# Designing a minibinder against a DUF5615 domain-containing protein

The target is a bacterial DUF5615 domain-containing protein.

Target sequence: MIIWIDAHLSPSLAAWINRNYRTIQAQSLSSLNLQQSDDQTVFYEARKADAVIMSKDSDFLKLVEQHGIPPQILWVTCGNTSNARMREVLEKTLDKAAELLRSGEKVVEISDLC

Starting binder: QNAINTLREMANNAEDREDFLFMVEYAAQQIRQASRDEARRIRDFFVRSVEELYRNDEEARRFIERAFRENEDFRRFFEEVRRELLQ

All structures here are computed, and every statement about binding is a prediction from those models rather than a measurement.

## The arginine patch

The first step, E25R in binder helix 2, is predicted to weaken binding. Glu25 forms a salt bridge with target Arg19, whereas the variant has no reliable bound pose. Reversing the charge probably turns an attraction into a repulsion. The starting design remains the reference, the best design so far.

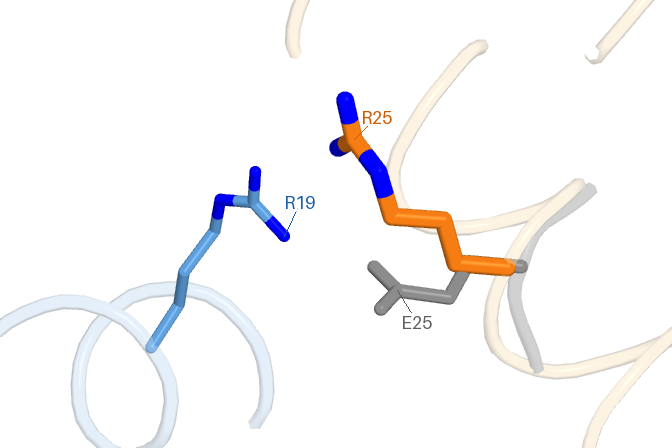
E25R beside target Arg19, with the old side chain in gray, the new one in orange and the target in blue. These views use one predicted model apiece and draw its polar contacts as dashes; the description keeps to bonds found in a majority of the models.

With D16Q, in the loop before helix 2, predicted affinity is lower. Binder Asp16 pairs with target Arg87, and the glutamine variant cannot be placed with confidence. An amide can hydrogen bond to arginine but cannot offset its charge, which may explain the loss.

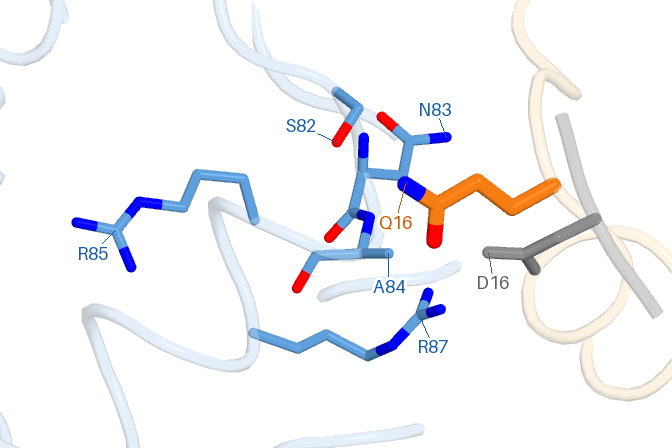
D16Q laid onto the reference pose, near target Asn83 and Arg87.

## Helix 1 and the target's serines

T6I is disfavored by the calculation. Binder Thr6 hydrogen bonds to target Ser30 and to the backbone of Ser31. Isoleucine keeps the branched shape but lacks the hydroxyl, so it presumably cannot satisfy these polar partners. The variant's placement is uncertain.

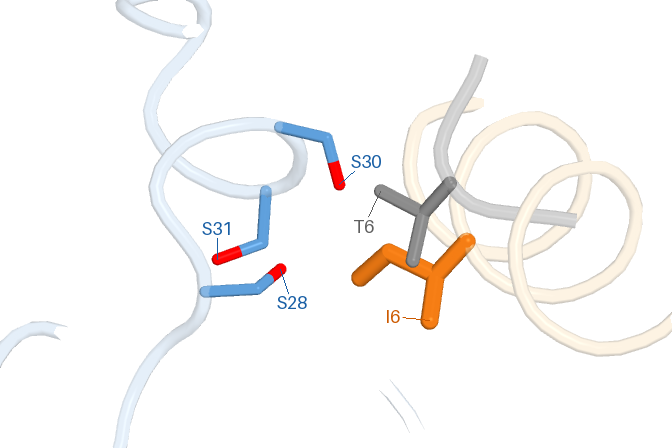
T6I with target Ser28, Ser30 and Ser31.

The modelled interaction also gets weaker with T6H, and again no dependable pose emerges. Histidine can form hydrogen bonds, so polarity alone seems insufficient. The target's Ser30 and Ser31 may need a small group positioned as threonine's hydroxyl is.

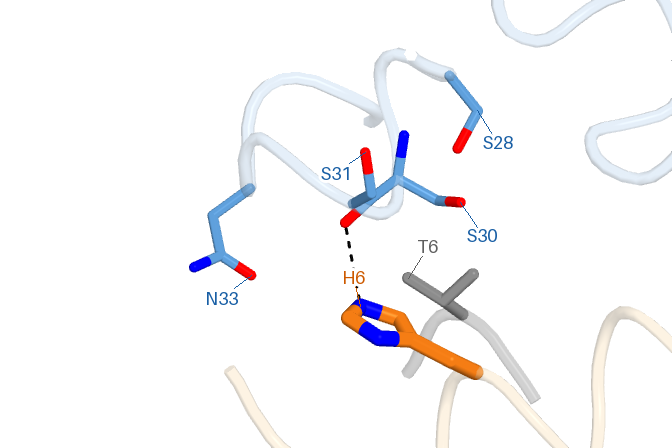
T6H among target Ser28, Ser30, Ser31 and Asn33.

The E9N variant is predicted to bind worse. Binder Glu9 rests against target Pro11, and the shorter, neutral asparagine may not reach as far across that ring. With the variant's pose unresolved, length and charge cannot be separated as causes. Nothing has been carried forward yet.

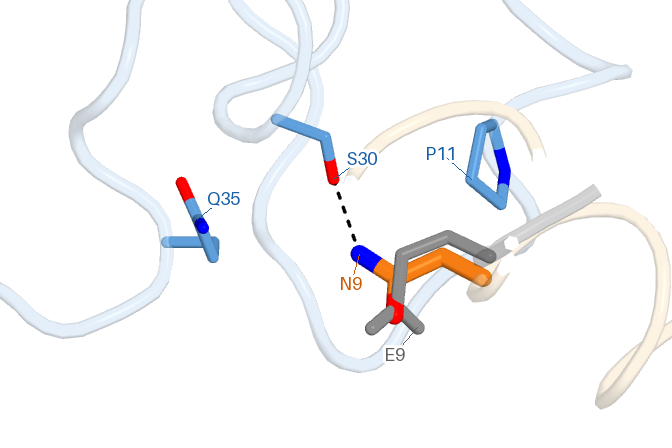
E9N near target Pro11, Ser30 and Gln35.

N2P, at the start of helix 1, is predicted to strengthen binding greatly. Binder Asn2 hydrogen bonds to the backbone of target Ser31 and touches Asn33, while proline simply lies against Ser31. The contacts alone do not explain so large a gain. Proline is well tolerated in the first turn of a helix, and its rigidity may steady this end of the binder. This variant becomes the reference.

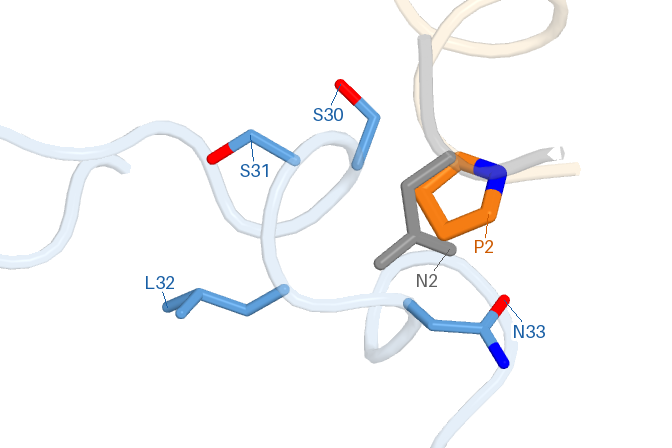
N2P alongside target Ser30, Ser31, Leu32 and Asn33.

After P2M, predicted affinity is far lower. The reference holds Pro2 against target Ser31, but the methionine variant finds no convincing pose. Since both asparagine and methionine trail proline, its compact, constrained ring probably matters more than hydrophobicity as such. Pro2 stays.

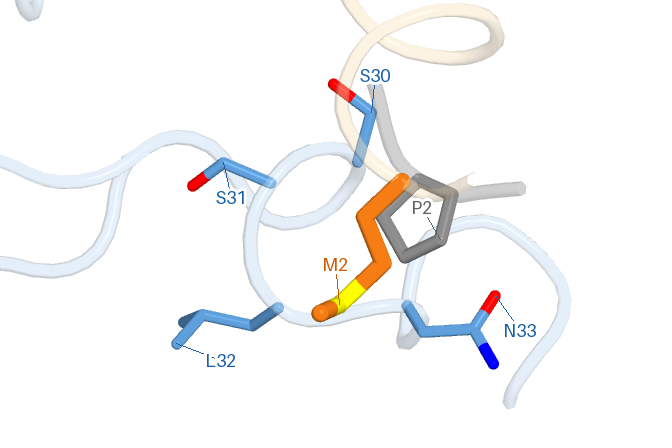
P2M beside the target segment from Ser30 to Asn33.

## The target helix and neighboring serines

F22L, in binder helix 2, is strongly favored by the calculation. Phe22 contacts target Ala15, Trp16 and Arg19, and leucine keeps all three while adding Ser12. Binder Glu18 also gains a salt bridge with target Arg19. The smaller side chain may let the two helices settle together more snugly. The reference now carries N2P+F22L.

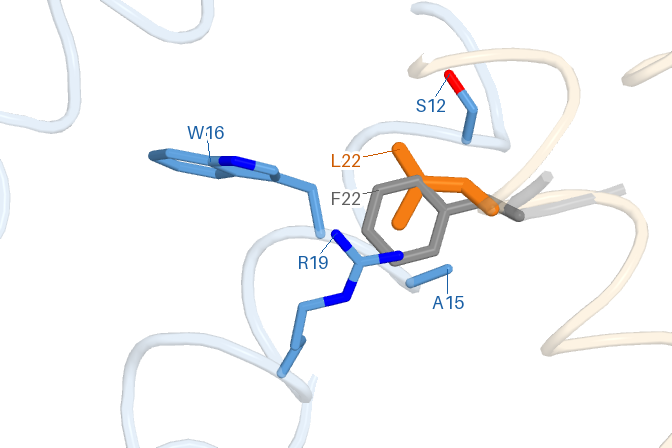
F22L against target Ser12, Ala15, Trp16 and Arg19.

T6K is predicted to bind much worse. The reference still has Thr6 bonded to target Ser30 and Ser31, whereas the lysine variant lacks a trustworthy pose. A long, charged side chain seems a poor substitute for a short hydroxyl, in keeping with the earlier replacements here.

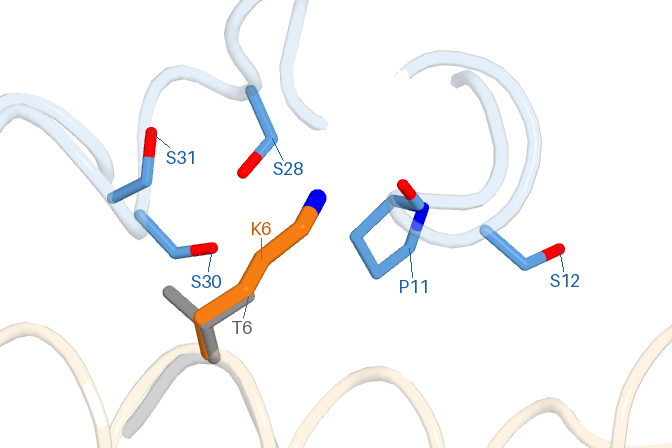
T6K overlaid on the reference pose, with target Pro11, Ser12, Ser28, Ser30 and Ser31.

With L22Y, the modelled interaction gets much weaker. Tyrosine touches target Ala15, Trp16 and Arg19, as phenylalanine does, but gives up leucine's contact with Ser12. Binder Met10 also loses target Ser12, and the bridge from binder Glu18 to target Arg19 disappears. Both aromatic residues fare worse than leucine, suggesting that a ring is too bulky for the closest fit.

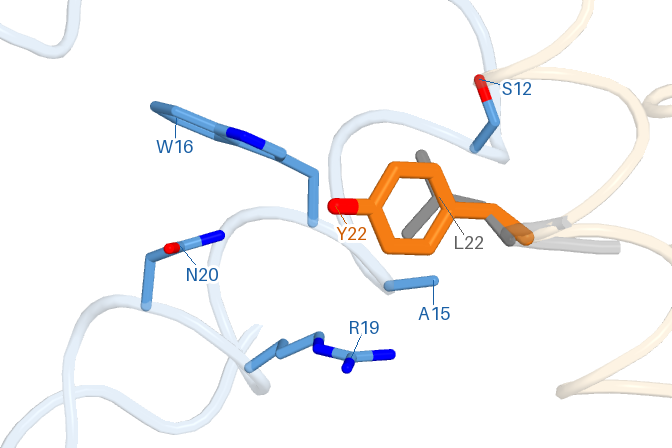
L22Y with target Ser12, Ala15, Trp16, Arg19 and Asn20.

## The acidic start of helix 2

E18N is predicted to weaken binding sharply. Binder Glu18 bridges to target Arg19 and leans on Arg87, so its negative charge sits between two positive groups. Asparagine has neither that charge nor that reach, a likely reason for the loss. The model cannot settle how this variant docks.

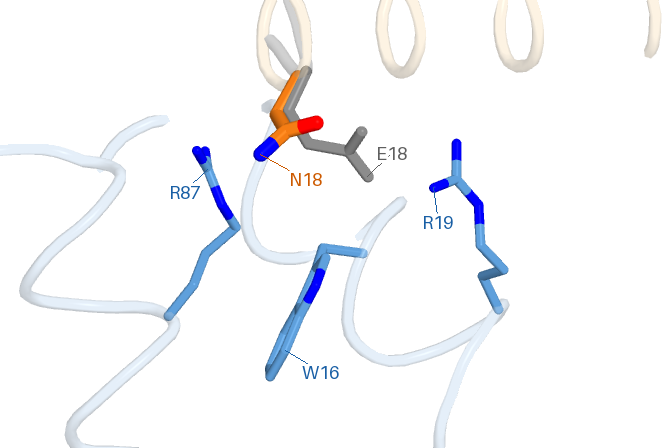
E18N superimposed on the reference pose, near target Trp16, Arg19 and Arg87.

Predicted affinity is also much lower for D19T. Binder Asp19 hydrogen bonds to target Ser12 and Asn83, presses against Asn83 and forms a salt bridge with Arg87. A single neutral hydroxyl is unlikely to serve all these partners as a carboxylate does, and the variant has no well-defined pose. The reference is still N2P+F22L.

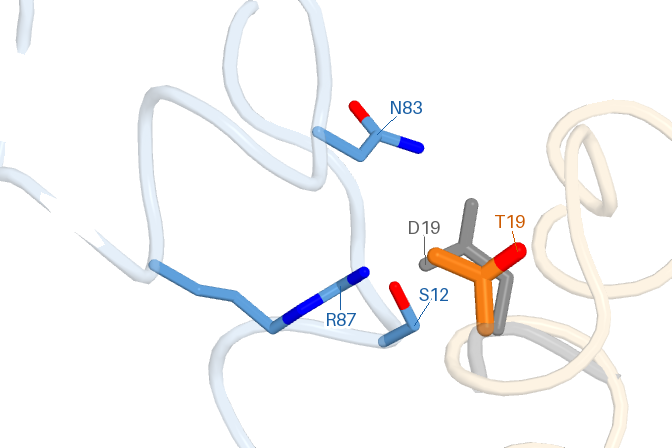
D19T placed on the reference pose, with target Ser12, Asn83 and Arg87.

## The end of helix 1 and the adjoining patch

N13M is favored by the calculation. In the reference, binder Asn13 contributes only a hydrogen bond from its backbone to target Asn83. Methionine preserves that bond and adds a contact with target Ser10. Because the bond uses the main chain, the side chain is free to change, and a longer, flexible one plausibly covers more of the target's surface. The reference becomes N2P+F22L+N13M.

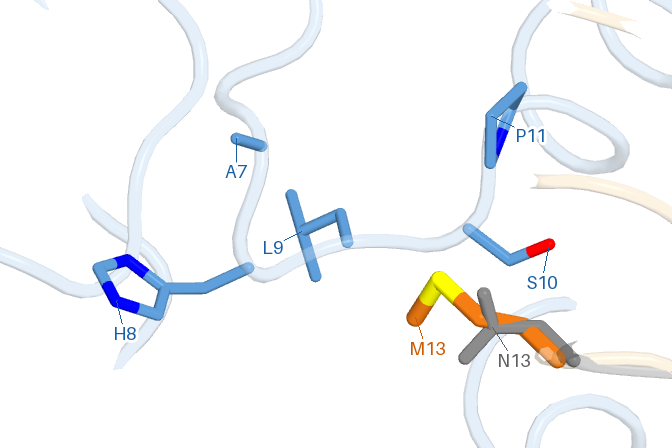
N13M next to the target stretch from Ala7 to Pro11, including Ser10.

E18K is strongly disfavored in the model. Binder Glu18 still pairs with target Arg19 and touches Arg87, while the lysine variant yields no credible pose. Lysine has ample length but would bring a positive charge between two arginines. Together with E18N, this suggests that the position needs its negative charge.

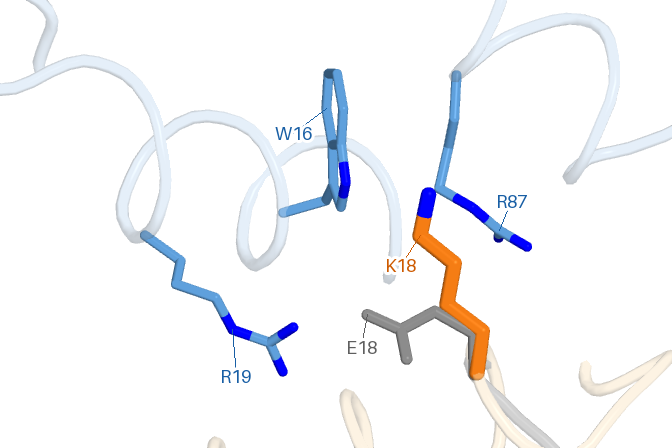
E18K laid over the reference pose, beside target Trp16, Arg19 and Arg87.

## Helices 3 and 5

E52D, in binder helix 3, leaves predicted affinity about the same. Neither Glu52 nor the shorter aspartate makes a lasting contact with the target, and the charge is conserved, so the interface probably has little to respond to. The replacement is not kept.

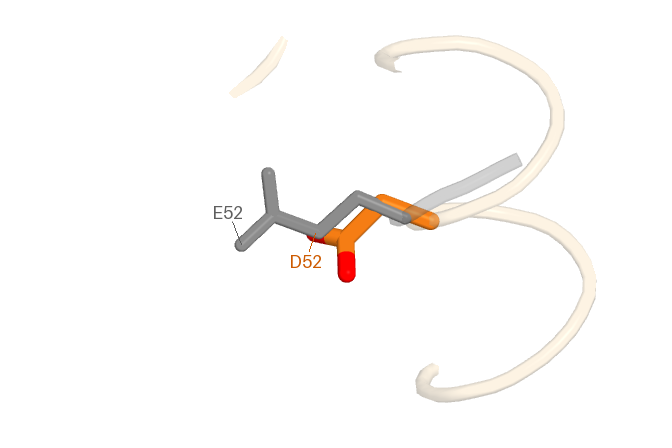
E52D, with no target residue close enough to be drawn.

The calculation is essentially indifferent to F78W in helix 5. Binder Phe78 has no persistent target contact, and neither does tryptophan. The larger ring appears to be tolerated without adding anything to the interface, so the reference is unchanged.

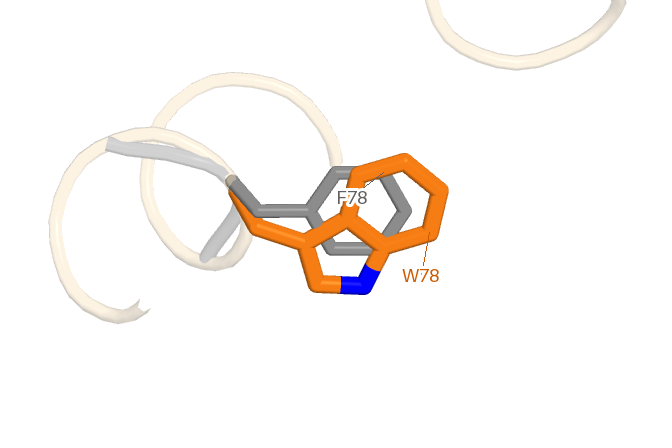
F78W, with no target residue near enough to appear.

With S49T, in helix 3, the modelled interaction is about as strong as before. Neither serine nor threonine steadily engages the target. Elsewhere, binder Met13 gains a contact with target Leu9 and binder Glu15 gains one with Ser82, but these shifts bring no predicted advantage. Ser49 is retained.

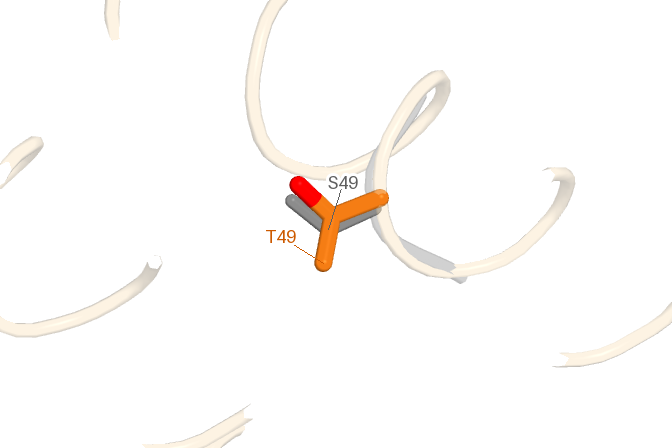
S49T, with no target residue within drawing range.

## The complete interface

The best design overall carries N2P+N13M+F22L. It is predicted to bind far better than the starting design, and its interface is modelled with confidence.

Final binder: QPAINTLREMANMAEDREDFLLMVEYAAQQIRQASRDEARRIRDFFVRSVEELYRNDEEARRFIERAFRENEDFRRFFEEVRRELLQ

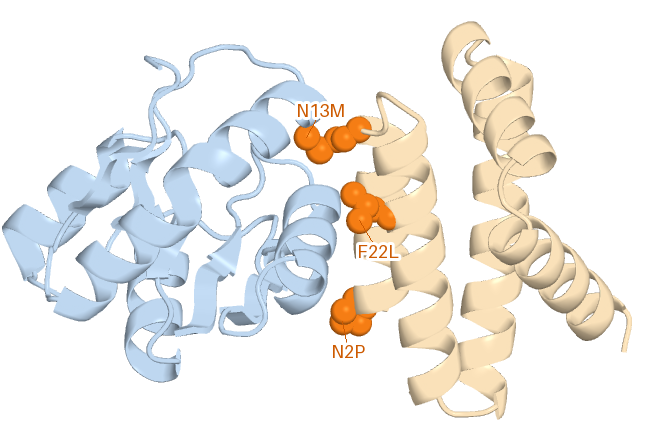
The final complex, with the target in pale blue, the binder in pale orange and the side chains that differ from the start as orange spheres.

The predictions favor acidic binder residues facing the target's two arginines. Asp16 and Asp19 pair with target Arg87, while Glu18 and Glu25 pair with target Arg19. Binder Asp19 also hydrogen bonds to target Ser12 and Asn83. Every neutral or positive replacement tried at these positions lowers predicted affinity.

At binder position 22, the calculation prefers a medium-sized aliphatic side chain, leucine, against target Ser12, Ala15, Trp16 and Arg19. Aromatic rings are disfavored there.

Along helix 1, the models favor a rigid proline at position 2 against target Ser31, and threonine's small hydroxyl at position 6 for target Ser30 and Ser31. Larger residues at position 6 are disfavored whether nonpolar, polar or charged. Glutamate is preferred to asparagine at position 9, where the final design touches target Pro11 and hydrogen bonds to Ser30. Methionine suits position 13, beside target Ser10.

Binder Met10, against target Pro11 and Ser12, and binder Glu15, against target Asn83, complete the interface, though their preferences are untested. The conservative replacements tried in helices 3 and 5 offer no predicted gain.